# Editing a minibinder against an Aha1-like domain

The target is the Activator of Hsp90 ATPase homologue 1/2-like C-terminal domain-containing protein from Croceivirga radicis.

Target sequence: MLNKDSFHLTRTANAQHTLLWETYTNPDHIKHWNYPSYDWKCIDIEVNLKEGGFFKCKLQSVKDDFLLEFNAVFNKVITNRLLDFTESYGRNFIMEFTPNENGCIIMHKADYESQNSVKVQQEYISLIIDNYITYSEKLQQSLL

Starting binder, 88 residues: MKKSKLTSDEALELAEKAAKENGLVAELKRFMANRAYSKKDEGKDTKLPYVAQALFEDKDGKEYEITVAEYIHKDGSASVRVRLDKVD

Computed backbone of the complex, before any changes:
């Protein structure tokens, strides 16, 4: 069993929760925000959005032949509200989408792993979530 | 000889040392690390290398990236490579 402590992140997004659900779960959107830095590009995404379904994402370094994989199984899927999933090394993640008058409150829980420092993990997770929110807000504005 | 596992603190120390050795007068802007593997090893049940990337910025806003990559060999030993790149 990996580290039981978790990072908790709350953000307010200026987009409808249904749009945020779609951009988080649709491979055609995920490829635009799910990258750790400018040196990595998402090259393959598969999503089977149901309890017991797989989420698979592969990133390739733009400078080298390195590959990074994120593979997870959905434990719970409540459409437009909640995702609970566990990645292949045992870390659990939760995404919650709570609509409000100005958009949506995003609450994210991510288990720590032992190889990297807490700070490194918090910065990585925050970067990915902020990429996701920025992408989603731009998409929402383009639909207006 | 290297221990079997590179930590993020060790990778950062190596990146900072490399910056100093290359005469880089810059501040650490970002540090990221991930499990990664070579494309040639895709689909194999092999130990994954560790790749860390440190982004430095000098006073003029020029950015430099130092990559620290650990490889685990078949005999369980590790090697570490450090590379400096100028960011476009």
């Amino acid at each position: 069993m990996l580290n039981k402590d978790s990072f908790h992140l709350t953000r307010t997004a200026n987009a409808q929760h249904t749009l945020l659900w779609e951009t988080y779960t649709n491979p055609d959107h995920i490829k635009h925000w799910n990258y750790p830095s400018y040196d990595w590009k998402c090259i393959d995404i598969e999503v089977n959005l149901k309890e017991g379904g797989f989420f698979k994402c592969k990133l390739q370094s733009v400078k080298d032949d390195f590959l990074l994989e994120f593979n997870a199984v959905f434990n719970k899927v409540i459409t437009n509200r909640l995702l609970d999933f566990t990645e292949s090394y045992g870390r659990n993640f939760i995404m919650e989408f709570t609509p409000n008058e100005n958009g949506c409150i995003i609450m994210h829980k991510a288990d720590y792993e032992s190889q990297n420092s807490v700070k490194v993990q918090q910065e990585y997770i925050s970067l990915i979530i902020d990429n996701y929110i920025t992408y989603s807000e731009k998409l929402q504005q383009s639909l207006l | 000889m290297k221990k079997s596992k590179l930590t993020s603190d060790e990778a950062l120390e190596l990146a900072e040392k490399a910056a100093k050795e290359n005469g880089l007068v810059a501040e650490l802007k970002r540090f990221m690390a991930n499990r990664a593997y070579s494309k040639k090893d895709e689909g194999k049940d092999t130990k994954l290398p560790y790749v860390a990337q440190a982004l430095f910025e000098d006073k003029d806003g020029k950015e430099y990236e130092i990559t620290v990559a650990e490889y685990i060999h078949k005999d369980g030993s590790a090697s570490v490579r450090v590379r400096l790149d100028k960011v476009d």

The target's site combines hydrophobic side chains (Trp40, Phe66, Leu67, Leu68, Val120, Tyr124) with acidic ones (Asp64, Asp65, Glu69, Glu113) and a polar loop around Gln115. All structures and effects here are predicted; none rests on measurement.

Each candidate edits the current lead, initially the starting binder, and replaces it only by outperforming it.

## Candidate 1

Problem: Describe the change in predicted affinity from Y37W+Q53Y.

Solution: Predicted affinity falls. The binder's loop Tyr37 packs on target Leu67 and hydrogen-bonds to Glu69, while its strand Gln53 bonds to target Asp39 and Trp40. Larger rings may disrupt these bonds, but no reliable pose emerges.

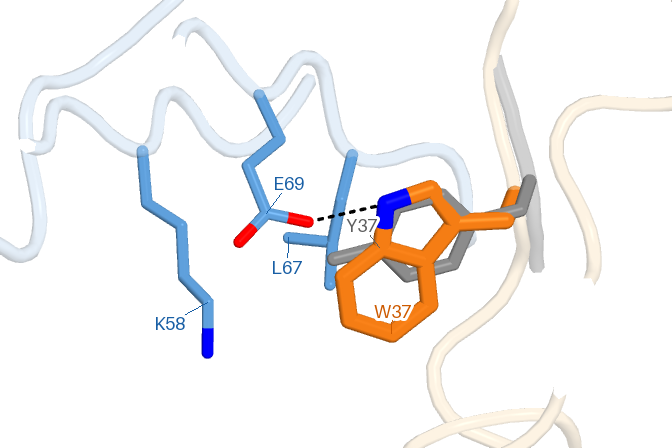
Y37W near target Lys58, Leu67 and Glu69, with the old side chain gray, the new orange and target residues blue. Here and below, any dashes link polar atoms that lie close in one sampled model; a bond that most other predictions lack is treated as absent in the text.

## Candidate 2

Problem: Does L6Y+S38G weaken the modelled interaction?

Solution: Yes, greatly, leaving the placement uncertain. In the binder's loops, Leu6 only grazes target Gln115, while Ser38 hydrogen-bonds to target Asp65. Glycine removes a hydroxyl and adds flexibility, though either edit could be responsible.

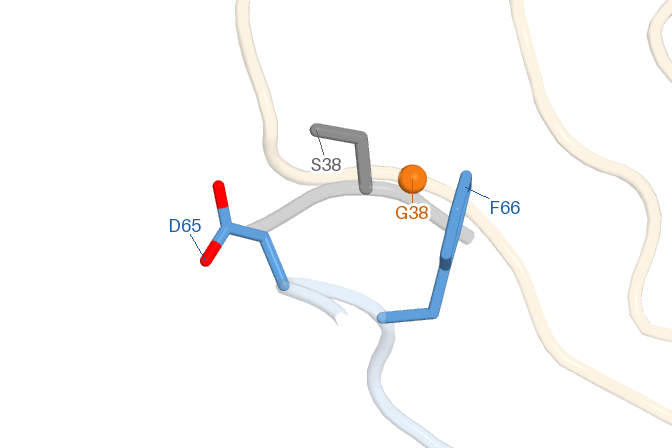
S38G beside target Asp65 and Phe66.

## Candidate 3

Problem: Is the E42D variant predicted to hold on more tightly?

Solution: Seemingly not; its grip loosens. The binder's loop Glu42 forms a salt bridge with target Lys58 and rests on Leu67. Aspartate keeps the charge but may be too short; no dependable pose confirms this.

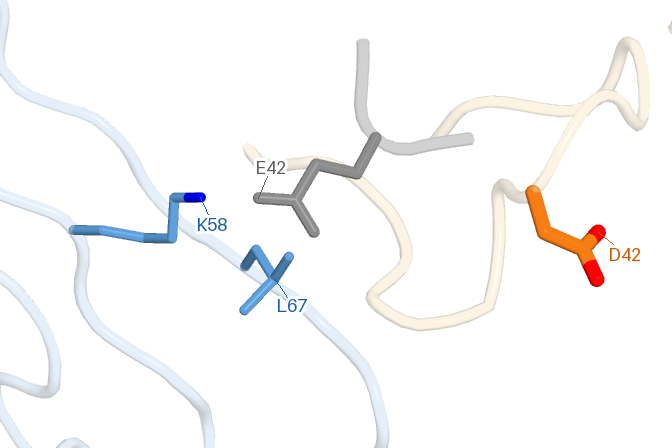
E42D, laid onto the earlier pose, near target Lys58 and Leu67.

## Candidate 4

Problem: How does predicted affinity respond to K40R+L55R?

Solution: It falls, and the pose becomes doubtful. The binder's loop Lys40 and strand Leu55 merely brush target Asp65 and Tyr38, respectively, so the contacts explain little.

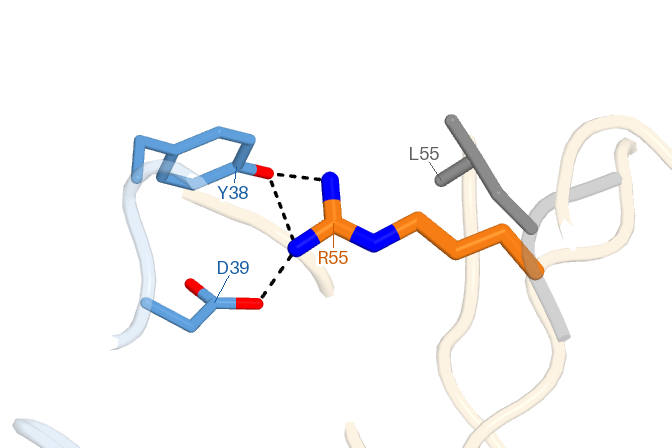
L55R near target Tyr38 and Asp39.

## Candidate 5

Problem: Does V51F+R83T weaken the predicted interaction?

Solution: Yes, and no clear pose remains. On the binder's strands, Val51 packs against target Phe66 and Arg83 pairs with target Asp64. Threonine cannot keep that salt bridge, and phenylalanine may crowd its neighbours.

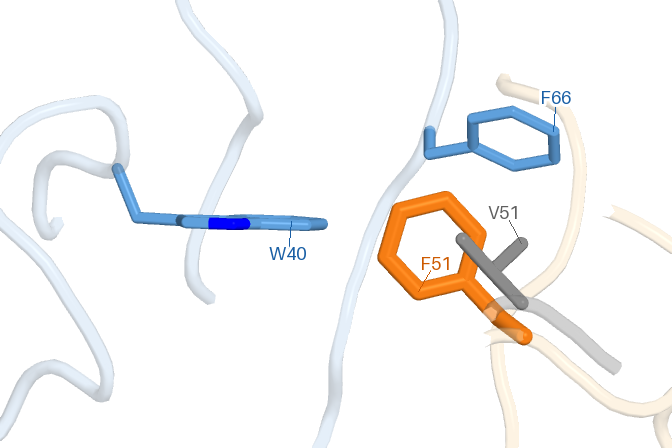
V51F beside target Trp40 and Phe66.

## Candidate 6

Problem: Does N34G+Y50F+H73N grip more tightly in the model?

Solution: Seemingly not; it loosens, with no trustworthy pose. Among these binder strand residues, Asn34 packs on target Leu68, Tyr50 hydrogen-bonds to target Asn116, and His73 has no steady partner. Losing the tyrosine hydroxyl is one possible cause.

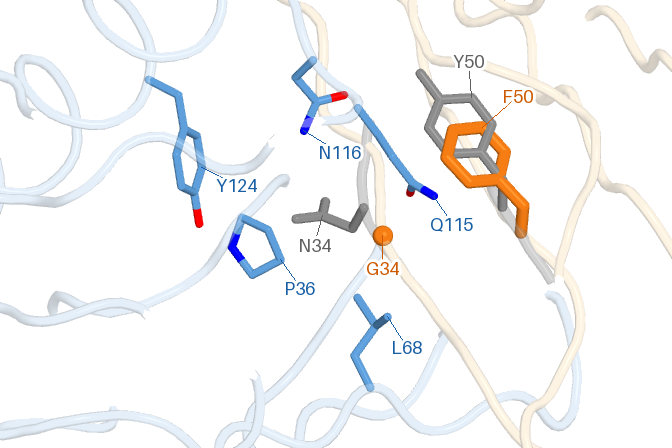
Y50F and N34G near target Pro36, Leu68, Gln115, Asn116 and Tyr124.

## Candidate 7

Problem: Describe the change in predicted affinity from A36F+E65T.

Solution: Predicted affinity falls, with the placement unresolved. The binder's loop Ala36 lightly touches target Trp40, Phe66 and Leu67, where a ring may not fit. Its strand Glu65 also gives up the charge that pairs with target Lys63.

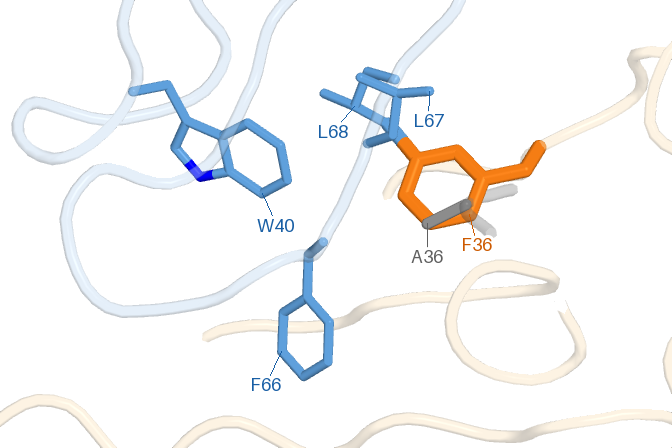
A36F near target Trp40, Phe66, Leu67 and Leu68.

## Candidate 8

Problem: Does M32F+V51M weaken the modelled interaction?

Solution: No, it tightens. Both edits lie on binder strands. Phe32 keeps methionine's contacts with target Pro36 and Tyr124, trading Leu127 for Trp40 and Leu68. Binder Met51 retains target Phe66 and also reaches Trp40. Together they probably fill this hydrophobic patch better, and this becomes the current lead.

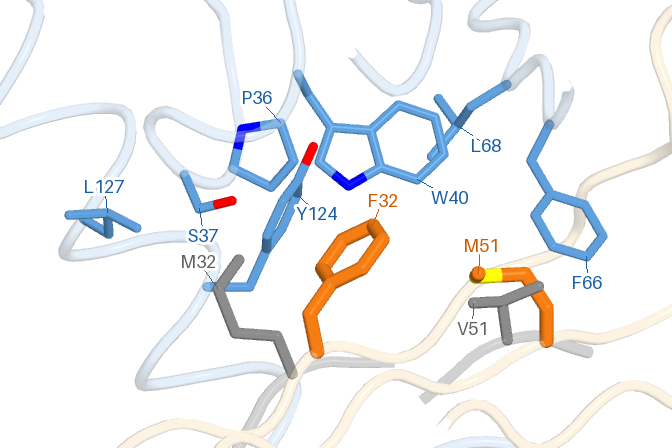
M32F and V51M among target Pro36, Ser37, Trp40, Phe66, Leu68, Tyr124 and Leu127.

## Candidate 9

Problem: Is E10K+N34G+E65Q expected to hold on more tightly?

Solution: Seemingly not; its grip loosens. Binder position 10, in the helix, stays clear of the target. Binder Gln65 trades the salt bridge with target Lys63 for hydrogen bonds to Ser37 and Asp39. Binder Gly34 leaves target Leu68, and binder Phe32 loses target Trp40; that lost packing may outweigh the new bonds.

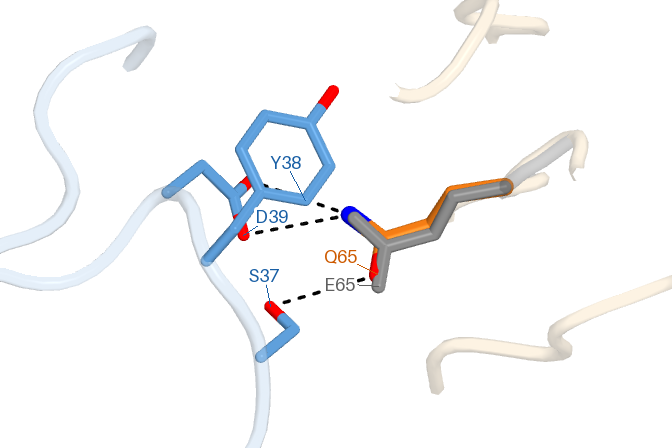
E65Q near target Ser37, Tyr38 and Asp39, with the old binder laid onto the new pose.

## Candidate 10

Problem: What happens to predicted affinity with L6D+R35T?

Solution: It falls steeply, and no credible pose results. Binder Leu6 now bonds to target Gln115 through its backbone. The binder's strand Arg35 packs on target Tyr89 and pairs with Glu113, roles probably beyond short, neutral threonine. Neither edit is isolated.

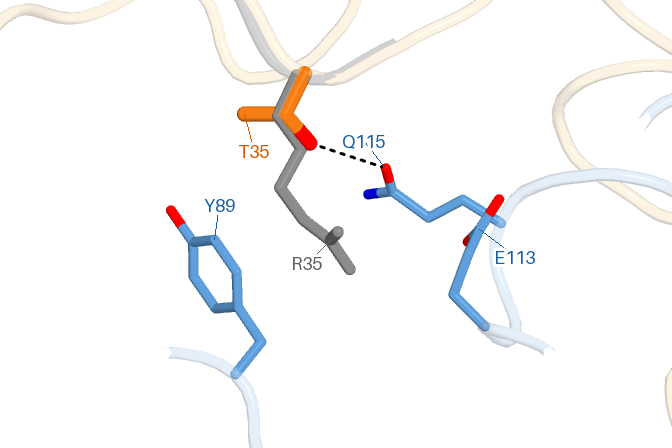
R35T near target Tyr89, Glu113 and Gln115.

## Candidate 11

Problem: Does E10K alone weaken the predicted interaction?

Solution: No, it tightens. Neither side chain steadily contacts the target, yet binder Ser4 gains a hydrogen bond to target Gln115 and binder Lys47 engages target Tyr89. The effect appears indirect, perhaps electrostatic. This becomes the current lead.

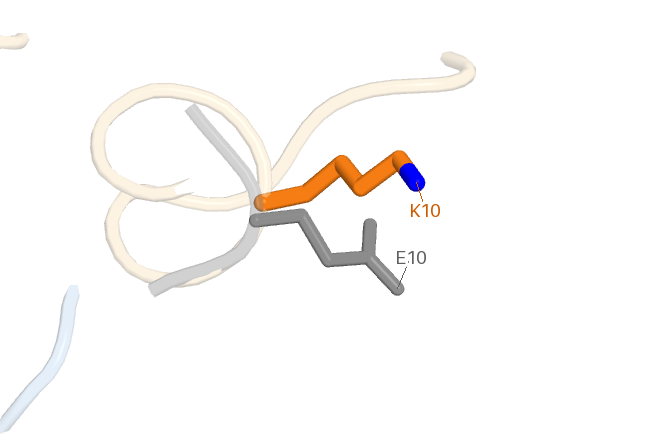
E10K, with no target residue close enough to draw.

## Candidate 12

Problem: Does the E42Q variant hold on more tightly in the model?

Solution: Seemingly not; its hold slackens. Binder Gln42 loses glutamate's contacts with target Lys58 and Leu67. Taken with E42D, this suggests that both charge and reach matter in this loop arrangement.

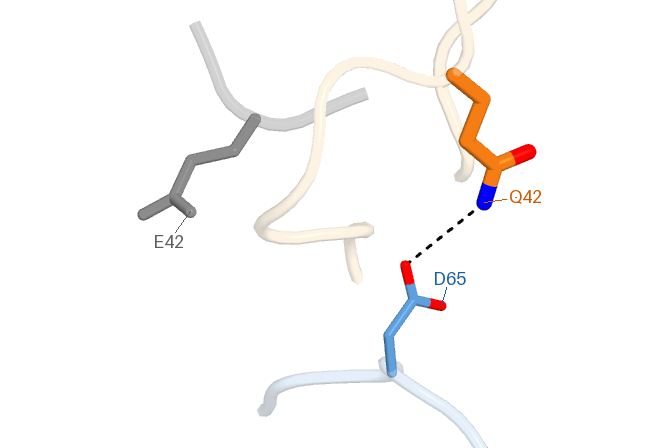
E42Q and target Asp65, with the old binder laid onto the new pose.

## Candidate 13

Problem: Describe the change in predicted affinity from F31Y.

Solution: Predicted affinity falls sharply. The binder's strand position 31 still packs on target Val120, but binder Ser8 loses that contact. The hydroxyl may be unwelcome in hydrophobic surroundings, though the contacts hardly explain so large a drop.

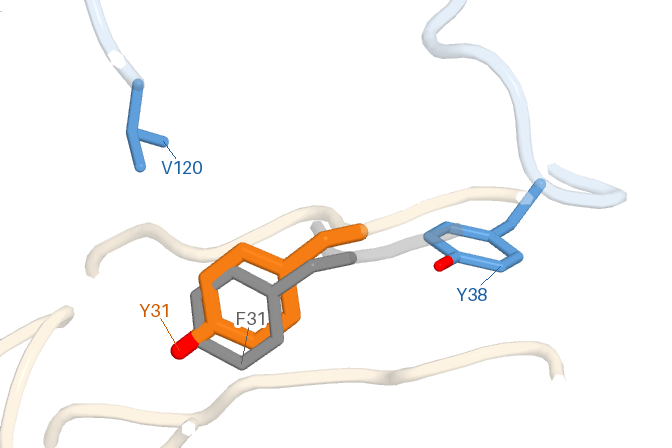
F31Y near target Tyr38 and Val120.

## Candidate 14

Problem: Does S4A+R35M weaken the modelled interaction?

Solution: Yes, severely. The binder's loop Ala4 loses serine's hydrogen bond to target Gln115. Binder Met35 merely packs on Gln115, giving up arginine's bond to it and the contacts with target Tyr89 and Glu113. Arginine's charge probably matters, although it is never removed alone.

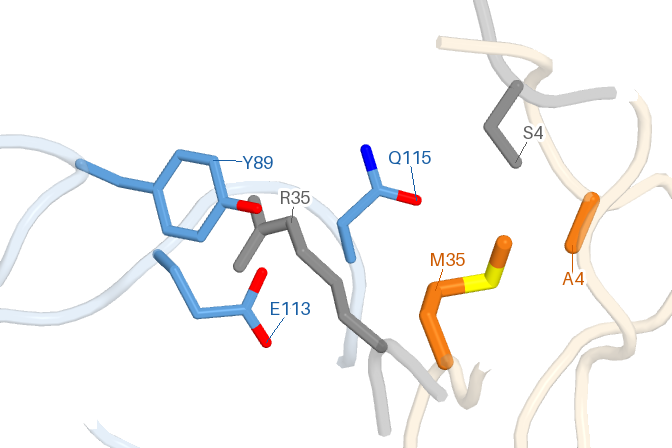
R35M and S4A near target Tyr89, Glu113 and Gln115.

## Candidate 15

Problem: Is S38H+E65Q predicted to grip more tightly?

Solution: Seemingly yes. Binder His38 replaces serine's bond to target Asp65 with one to the Asp64 backbone, and packs on Asp65 and Phe66. Binder Gln65 sheds both the salt bridge with target Lys63 and a likely repulsion from Asp39. Either edit may help; both enter the current lead.

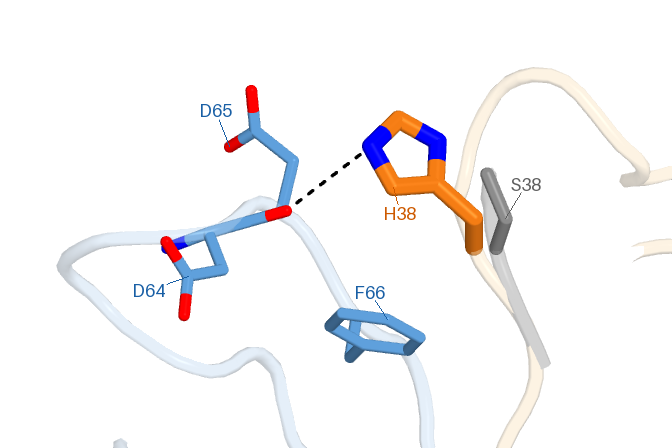
S38H beside target Asp64, Asp65 and Phe66.

## Candidate 16

Problem: How does N34G alone change predicted affinity?

Solution: It drops steeply. Binder Gly34 abandons target Leu68 and only skims Asn116, while binder Phe32 again loses target Trp40. In this background, glycine seems to unsettle the strand's packing.

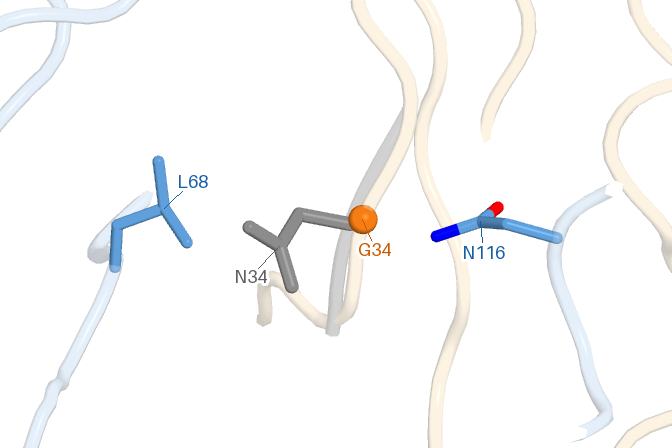
N34G near target Leu68 and Asn116.

## Candidate 17

Problem: Does N34G+H38S+P49A weaken the predicted interaction?

Solution: No, it tightens. Binder Ser38 gives up histidine's contacts with target Asp64 and Phe66 and bonds to the Asp65 backbone. Binder Gly34 grazes target Leu68, while binder Phe32 keeps target Trp40 and gains Leu59. The improvement comes despite binder Glu42 losing its salt bridge.

The binder's strand position 49 has no steady target contact, but removing proline may let the backbone adjust. Since N34G alone is harmful, its effect seems to depend on one or both companions. All three enter the current lead.

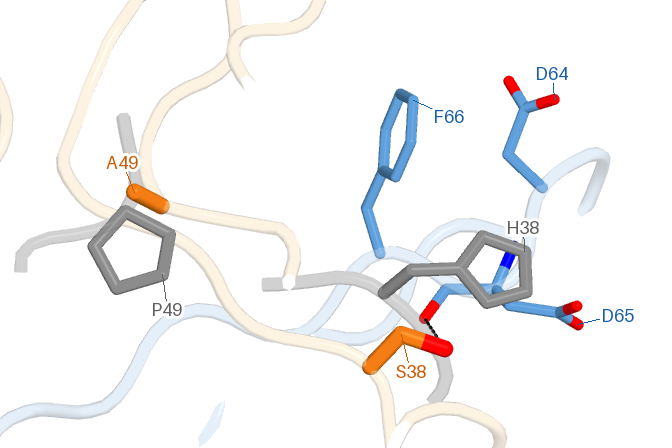
H38S and P49A, with target Asp64, Asp65 and Phe66.

## Candidate 18

Problem: Is the F32K variant expected to hold on more tightly?

Solution: Seemingly not; its grip loosens drastically, with no reliable pose. Binder Phe32 sits among target Pro36, Trp40, Leu59, Leu68 and Tyr124, where lysine would probably bury an unpaired charge.

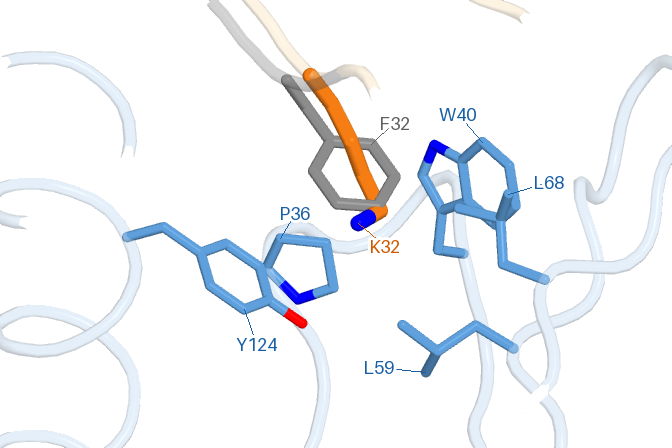
F32K among target Pro36, Trp40, Leu59, Leu68 and Tyr124.

## The resulting design

Candidate 17 is the best overall, carrying E10K+M32F+N34G+P49A+V51M+E65Q. It is predicted to bind far better than the starting binder, with a confidently modelled interface.

Final sequence: MKKSKLTSDKALELAEKAAKENGLVAELKRFFAGRAYSKKDEGKDTKLAYMAQALFEDKDGKEYQITVAEYIHKDGSASVRVRLDKVD

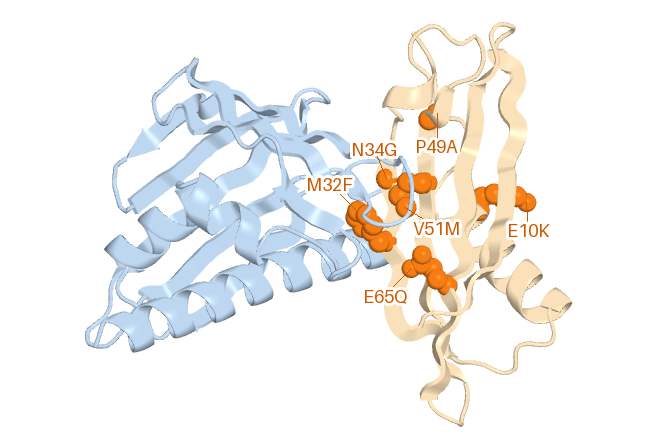
The final complex, target pale blue and binder pale orange, with side chains that differ from the start as orange spheres.

## What this target wants

The predictions favor a hydrophobic centre: binder Phe32 and flexible Met51 against the target's Trp40 and Leu68 patch, and binder Phe31 against target Val120.

Around it, they favor keeping matched polar partners. Binder Arg35 and Arg83 pair with target Glu113 and Asp64, while binder Tyr37, Ser38 and Tyr50 hydrogen-bond to target Glu69, Asp65 and Asn116, respectively. Most evidence for these comes from combined edits. At binder position 42, glutamate outperforms aspartate and glutamine, although its salt bridge proves dispensable. Lysine at binder position 10 helps without direct contact.

The predictions disfavor lysine at binder position 32, tyrosine at 31 and, less certainly, neutral replacements for Arg35. Glycine at binder position 34 is favored only in the company of H38S+P49A, so it is best judged together with the rest of the sequence.